Side-chain swaps in a minibinder against a putative quinol monooxygenase

The target was a putative quinol monooxygenase from Microbulbifer, or possibly one domain of it.

Target sequence: MAWVPAGSRRKIAKWCDEQCPDDLVTYTSEEDSGMDGYTVSVVFEASSDKVEEMEQVVKDVYLPSIRESGMREYRWYRSRQDPRTFLLFMTWDSEAAFQAHVNTPHIQKAEADFVSKGILVKPAPESYWQYLKP

Starting binder sequence: QLEEFADFLEANSEAFEAAVEESPQAETAYELLIDIFDYAEEAYEEAKEGDEEGEARLEMMLELFGMYLDRFMRNFMQ

The two are predicted to dock like this:
């Protein structure tokens, strides 16, 4: 009933595989995302005088985020080319789990802080990815 | 574009109110939308007086408003 990570995801993914004729599963639609999850990345460019504030946001959101239901991967990275640039790379059980994440108090507070403190030099839109099996 | 967003908020005020009444998450998200709009209005007044930083901030706030508005509608207005 509530999202049960392993059981529900595997059933949905298996159904999609059985619906796809022959060998088309590798490049199928978002119906196959249940087995591979829902992957999102975001690049954040902090203002040069706000890097410490950005680092504090990262610290504040990390533990609450990895404890969320439906979380599979949640990793922050700093660019090797530009220490003011950060990458968040995350995978959730489903799009619904990702949308629940963005509406948590810890993410909503982080987004409010981005705005009120002028942390970013430009908007940080989300990018969405599908697993590409070679 | 600021005026277009103000008109949109007013024209759809009942739908926003309904979403906010049904969800604390929608209320918090709506508060952020309003905060961004207020920051855009401040930047607009600065830009009207030729302040280049005000012009840049206005552009950024308008882009943010569009992004968060789109997310609000996806998450809370079906």
């Amino acid at each position: 009933m509530a999202w049960v990570p392993a059981g529900s995801r595997r059933k949905i993914a298996k159904w999609c595989d059985e619906q796809c004729p022959d060998d088309l599963v590798t490049y199928t639609s978002e119906e196959d995302s249940g087995m591979d999850g829902y992957t999102v990345s975001v690049v954040f460019e902090a203002s040069s005088d706000k890097v410490e504030e950005m680092e504090q946001v990262v610290k504040d959101v990390y533990l609450p985020s990895i404890r969320e239901s439906g979380m599979r991967e949640y990793r922050w990275y700093r660019s090797r080319q530009d220490p003011r640039t950060f990458l968040l790379f995350m995978t959730w059980d489903s799009e619904a789990a990702f949308q629940a994440h963005v509406n948590t108090p810890h993410i909503q507070k982080a987004e409010a802080d981005f705005v009120s403190k002028g942390i970013l030099v430009k908007p940080a839109p989300e990018s969405y990815w599908q697993y590409l099996k070679p | 574009q600021l005026e277009e967003f103000a008109d949109f908020l007013e024209a759809n005020s009942e739908a926003f109110e309904a979403a906010v009444e049904e969800s604390p998450q929608a209320e918090t998200a709506y508060e952020l939308l309003i905060d961004i709009f207020d920051y855009a209005e401040e930047a607009y007044e600065e830009a009207k007086e030729g302040d280049e930083e005000g012009e840049a901030r206005l552009e950024m706030m308008l882009e943010l408003f569009g992004m968060y508005l789109d997310r609000f509608m996806r998450n809370f207005m079906q």

No binder described here was made or assayed, and all structures and effects on binding are computed predictions.

The first variant placed phenylalanine at Met67 and glutamine at Asn75, both in the binder's third helix, and was expected to be a weaker binder than the starting design. Met67 had lain against the target's Pro123 and Pro125, whereas the phenylalanine met Glu126 in a shifted pose. Gln75 kept the hydrogen bond to the target's Gln99 and added one to Asn103. Trading nonpolar proline rings for a charged neighbour may have outweighed that gain.

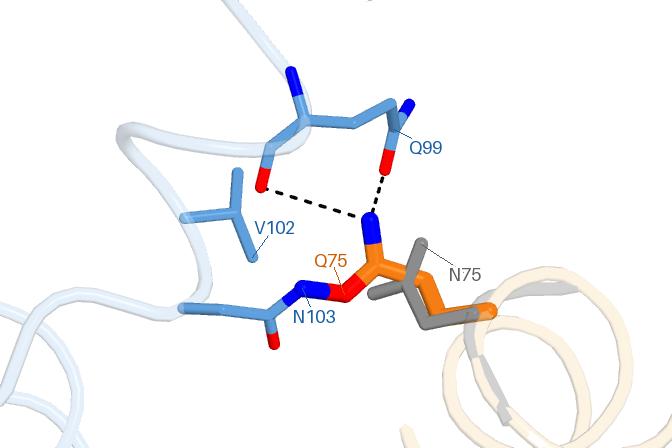
Glutamine (orange) in place of Asn75 (gray) near the target's Gln99, Val102 and Asn103 (blue), with the old binder laid onto the new pose. In every panel, a dashed line is a polar contact in that particular model; the description keeps to bonds found in a majority of the models.

Methionine in place of both Phe16 and Asp35 was predicted to be damaging. Position 16, in the first helix, had no stable contact with the target either way. In the second helix, Met35 reached the target's Ala112 and Val115, which the aspartate had not steadily done, and the binder moved. The contacts did not explain the loss, though removing the aromatic ring might have disturbed the binder's own packing.

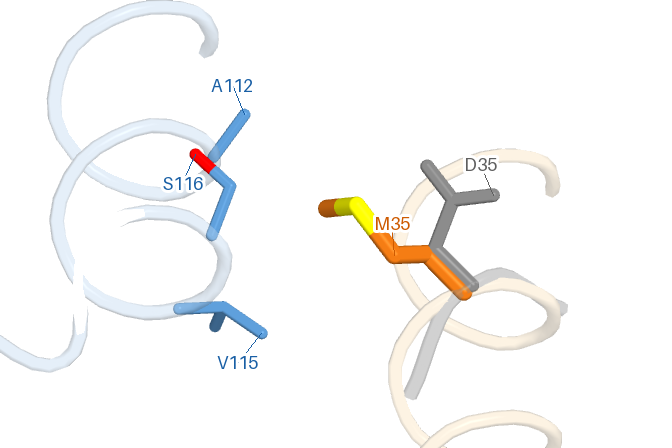
Methionine in place of Asp35, beside the target's Ala112, Val115 and Ser116.

Asparagine in place of Thr28, with histidine in place of Phe76, gave a weaker predicted binder. Thr28 had rested on the target's Gln108, and Phe76 on its Asn103. In an altered pose, each new side chain formed a hydrogen bond to the same partner. Such bonds may gain little at a surface, where polar groups must first give up bonds to water.

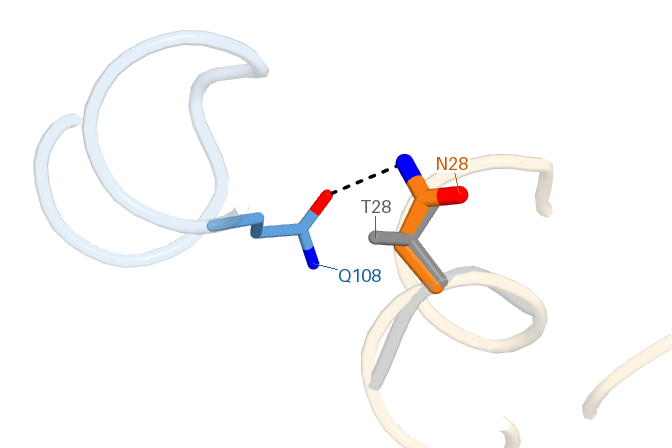
Asparagine in place of Thr28 near the target's Gln108, with the old binder laid onto the new pose.

The next variant had lysine in place of Ala29 and tyrosine in place of Leu32, and was predicted to be severely damaged. Ala29 had only grazed the target's Gln108, while Leu32 had sat against Glu111, Ala112 and Val115 on a target helix. The variant could not be placed reliably on the target. Both swaps added bulk, so crowding between the helices was a plausible cause.

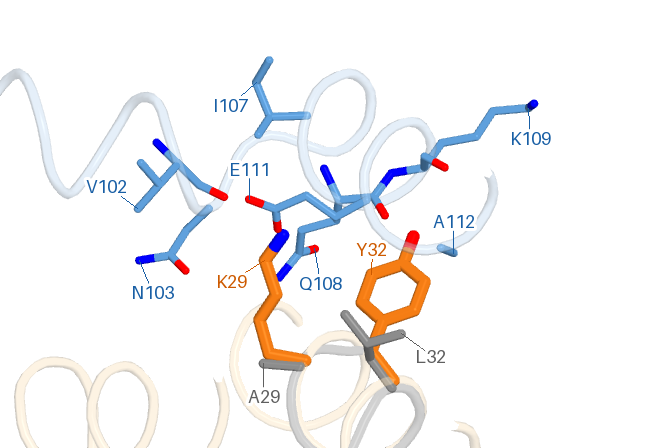
Tyrosine at binder position 32 and lysine at 29, laid onto the earlier pose near the target's Gln108, Glu111 and Ala112.

With lysine in place of Leu32 and glutamate in place of Arg71, the design was expected to bind far more weakly, and no dependable pose emerged. Arg71, in the third helix, had packed against the target's Val102 and formed salt bridges with Glu111 and Glu126. A glutamate there would probably be repelled by those acids, while Lys32 would bring a charge beside the target's nonpolar Ala112 and Val115. Either swap could have sufficed.

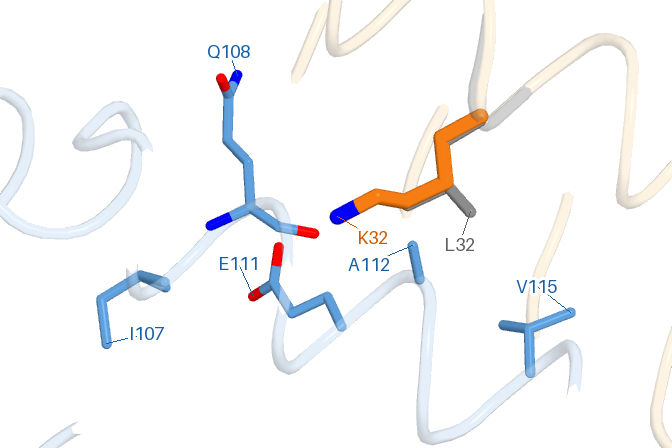
Lysine in place of Leu32, laid onto the earlier pose near the target's Glu111, Ala112 and Val115.

Methionine for Leu32 together with tryptophan for Tyr39 was predicted to be highly damaging. Tyr39, further along the second helix, had covered the target's Val115 and Ser116, and the variant's position on the target was left uncertain. Both replacements were hydrophobic, so shape may have been at fault, whether the longer, more flexible methionine or the larger indole ring.

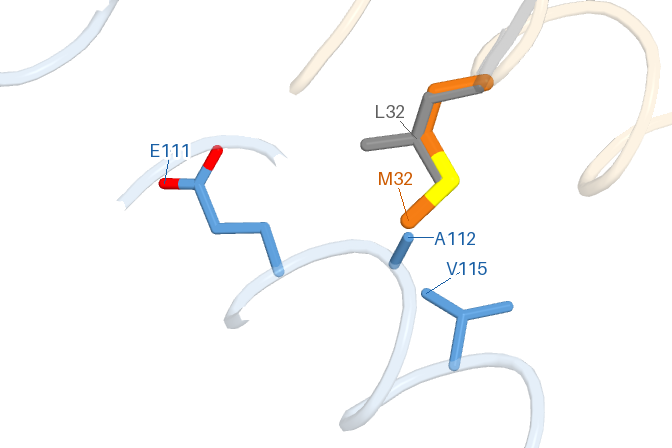
Methionine in place of Leu32, laid onto the earlier pose beside the target's Glu111, Ala112 and Val115.

Phenylalanine in place of Ala29, combined with lysine in place of Met60, produced a much weaker predicted binder with no trustworthy pose. Met60, in the third helix, had lain along a target loop formed by Leu120, Val121, Lys122 and Pro123. This stretch is largely nonpolar and its only charged side chain is positive, so lysine seemed a poor match. A large ring at position 29 may also have crowded the target's Gln108.

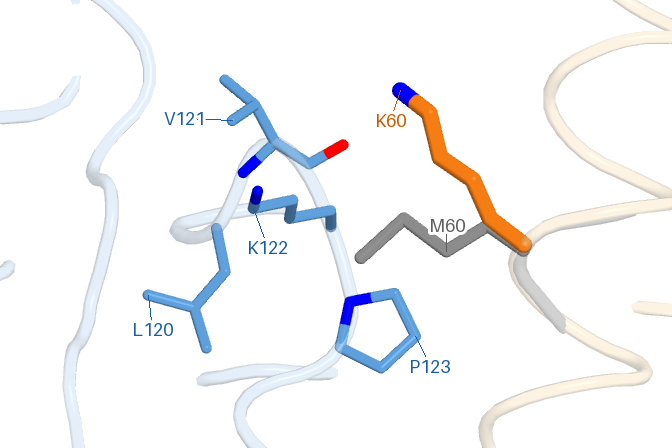
Lysine in place of Met60, laid onto the earlier pose beside the target's Leu120, Val121, Lys122 and Pro123.

Leucine in place of Met60 and glutamine in place of Glu63 were together predicted to be advantageous, and this variant became the current lead. Leu60 stayed against the target's Val121, Lys122 and Pro123 but no longer reached Leu120, and Gln63 met Pro123 as the glutamate had. As the binder resettled, its Phe76 left the target's Asn103. A less flexible hydrophobic side chain, or the removal of a charge beside the proline, could have helped, but the two swaps were never separated.

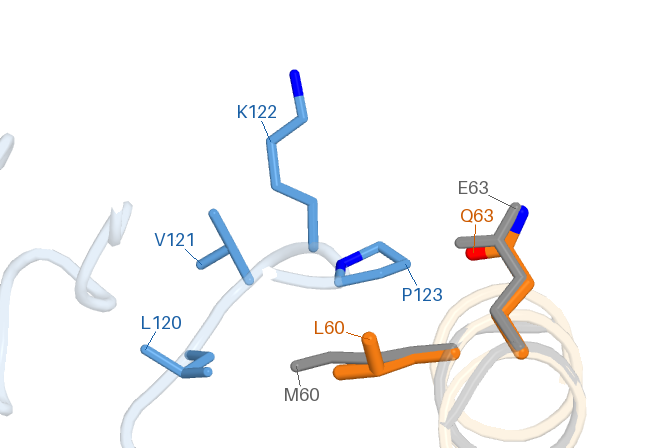
Leucine at binder position 60 and glutamine at 63 beside the target's Leu120 to Pro123, with the old binder laid onto the new pose.

Built on that lead, a variant with tyrosine in place of Gln25 and valine in place of Ile36 was expected to be a far weaker binder. Both positions lie in the second helix. Tyr25 retained the contact with the target's Asn103 and the backbone hydrogen bond to Gln108, and also touched Pro105. Val36 still met the target's Val115. The pose changed, but these contacts offered no clear reason for so large a loss.

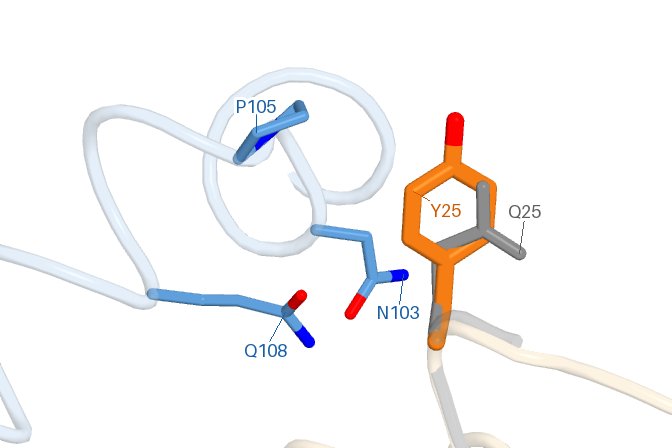
Tyrosine in place of Gln25, near the target's Asn103, Pro105 and Gln108.

Valine for Leu64 and lysine for Arg71, both in the third helix, were predicted to be strongly damaging. Val64 remained on the target's Pro123. Lys71 preserved the salt bridges to the target's Glu111 and Glu126 but lost the packing against Val102, while the binder's Phe76 regained Asn103 in a shifted pose. Arginine's reach and flat guanidinium group may matter beyond its charge, although valine, shorter than leucine and less suited to a helix, could equally have been responsible.

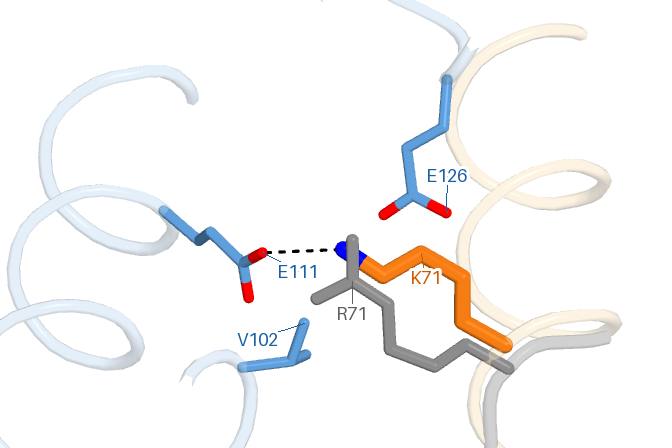
Lysine in place of Arg71, among the target's Val102, Glu111 and Glu126.

Asparagine in place of Gly66 and phenylalanine in place of Asp70 yielded a design expected to bind more weakly than the current lead. Both sit in the third helix. Gly66 had made no lasting contact, and Asn66 merely brushed the target's Trp15 and Gln19. Asp70 had touched the target's Pro5, whereas Phe70 packed against Cys16, Cys20 and Leu24. The binder shifted, and its Phe76 again met Asn103. The new hydrophobic contacts looked suitable, leaving the loss unexplained.

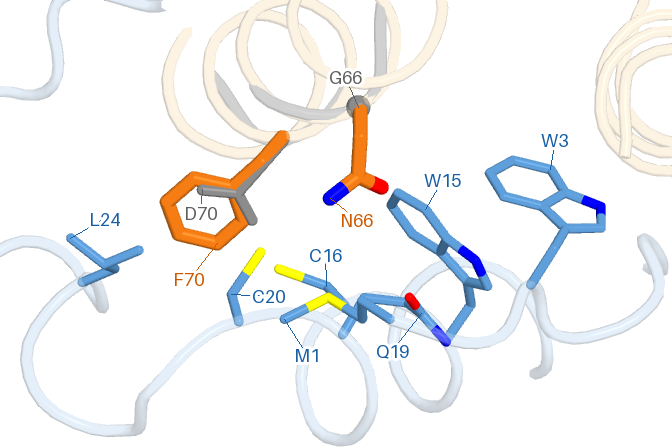
Phenylalanine at binder position 70 and asparagine at 66 near the target's Trp15, Cys16, Gln19, Cys20 and Leu24, with the old binder laid onto the new pose.

Alanine in place of Thr28, with lysine in place of Tyr39, was expected to make a stronger binder, and this variant took over as the current lead, retaining Leu60 and Gln63. The pose moved but the partners stayed, with Ala28 against the target's Gln108 and Lys39 against Val115 and Ser116. Alanine favors helices and might allow a closer approach, while lysine can pack with its hydrocarbon stem and leave its charge in water. Neither swap could be credited alone.

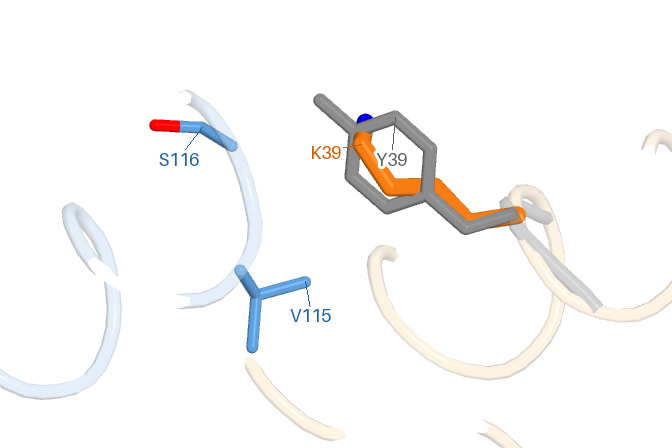
Lysine in place of Tyr39 beside the target's Val115 and Ser116, with the old binder laid onto the new pose.

Methionine for Asp35 and glutamine for Asn75, now paired on the new lead, were predicted to be tolerated with little net change, and were not retained. Light touches became fuller contacts, as Met35 packed on the target's Val115 and Ser116 and Gln75 hydrogen-bonded to Gln99 and Asn103. However, the binder moved, drawing its Lys39 away from Val115 and its Arg71 away from Val102. The gains and losses may have cancelled.

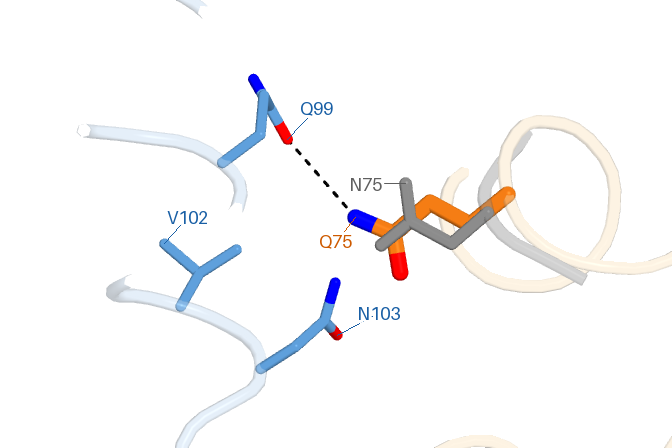
Glutamine in place of Asn75, near the target's Gln99, Val102 and Asn103.

A variant carrying methionine in place of Phe16 and tyrosine in place of Leu64 was predicted to bind more weakly. Position 16 again made no steady contact. Tyr64 kept the target's Pro123 and reached Val115, and the binder's Leu32 picked up Ala112, but Lys39 lost the target's Ser116 and Leu60 lost Val121. The ring may have nudged the binder off its seat, although Met16 had also featured in an earlier loss.

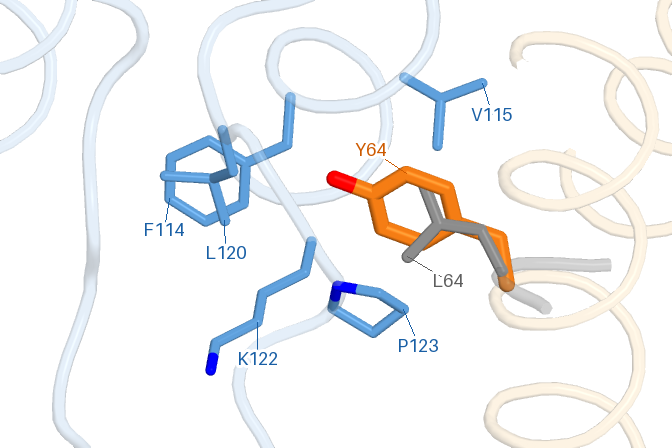
Tyrosine in place of Leu64, near the target's Phe114, Val115, Leu120, Lys122 and Pro123.

Histidine for Lys39 along with isoleucine for Leu60 was predicted to be very damaging. In the altered pose, His39 held the target's Val115 but not Ser116, and Ile60 held Val121 and Lys122 but not Pro123. Isoleucine branches nearer the backbone than leucine, and histidine is shorter than lysine, so each may have lacked the shape to span its patch.

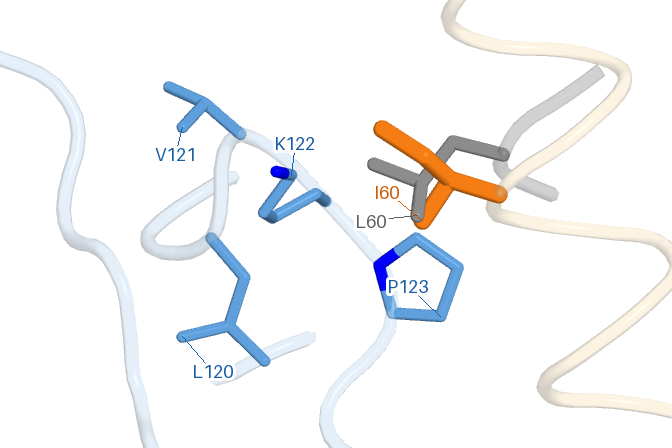
Isoleucine in place of Leu60, beside the target's Leu120, Val121, Lys122 and Pro123.

Threonine in place of Ile36 and leucine in place of Arg71 gave a far weaker predicted binder, for which no reliable pose was found. Threonine would offer a smaller, more polar surface to the target's Val115. Leucine might suit the target's Val102, but could not replace the salt bridges to Glu111 and Glu126.

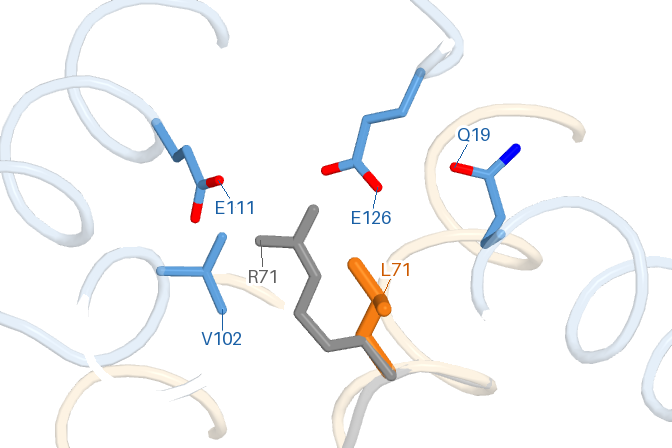
Leucine in place of Arg71, laid onto the earlier pose near the target's Gln19, Val102, Glu111 and Glu126.

The best design overall therefore carried Ala28, Lys39, Leu60 and Gln63. It was expected to be a stronger binder than the starting design, and its interface was modelled with confidence.

Final binder sequence: QLEEFADFLEANSEAFEAAVEESPQAEAAYELLIDIFDKAEEAYEEAKEGDEEGEARLELMLQLFGMYLDRFMRNFMQ

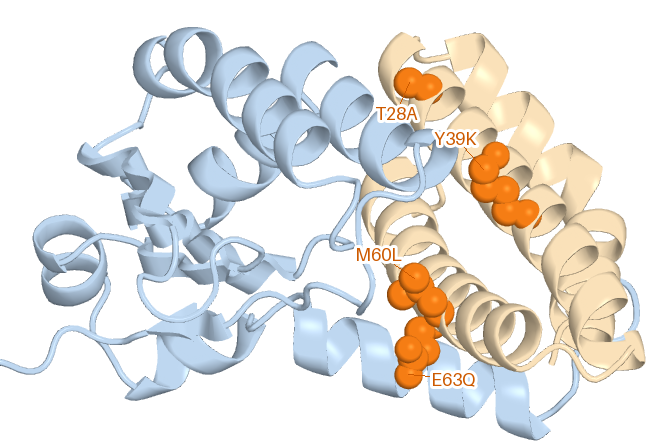
The final complex, with the target in pale blue, the binder in pale orange and the side chains that differ from the start as orange spheres.

Because swaps always came in pairs, preferences at single positions remained inferences. In the binder's second helix, the predictions favored Leu32 and Ile36 as aliphatic partners for the target's Val115, small residues at 28 and 29 facing Gln108, and lysine at 39 across Val115 and Ser116. Gln25 supplied packing on the target's Asn103 and a backbone hydrogen bond to Gln108. In the third helix they favored leucines at 60 and 64, with neutral Gln63, against the target loop from Val121 to Pro123, and arginine at 71 to cover Val102 while pairing with Glu111 and Glu126. The binder's Tyr68 and Met73 also packed on the target's Glu111 and Ile12, but were never varied.

The predictions weighed against replacing Leu32, Ile36 or Arg71, even conservatively, since every variant that did so fared far worse. They also disfavored bulk at 29, lysine or isoleucine at 60, and tryptophan or histidine at 39. Extra hydrogen bonds and new hydrophobic patches brought no predicted gain in the pairs examined, and the favored changes instead refined side chains that already touched the target.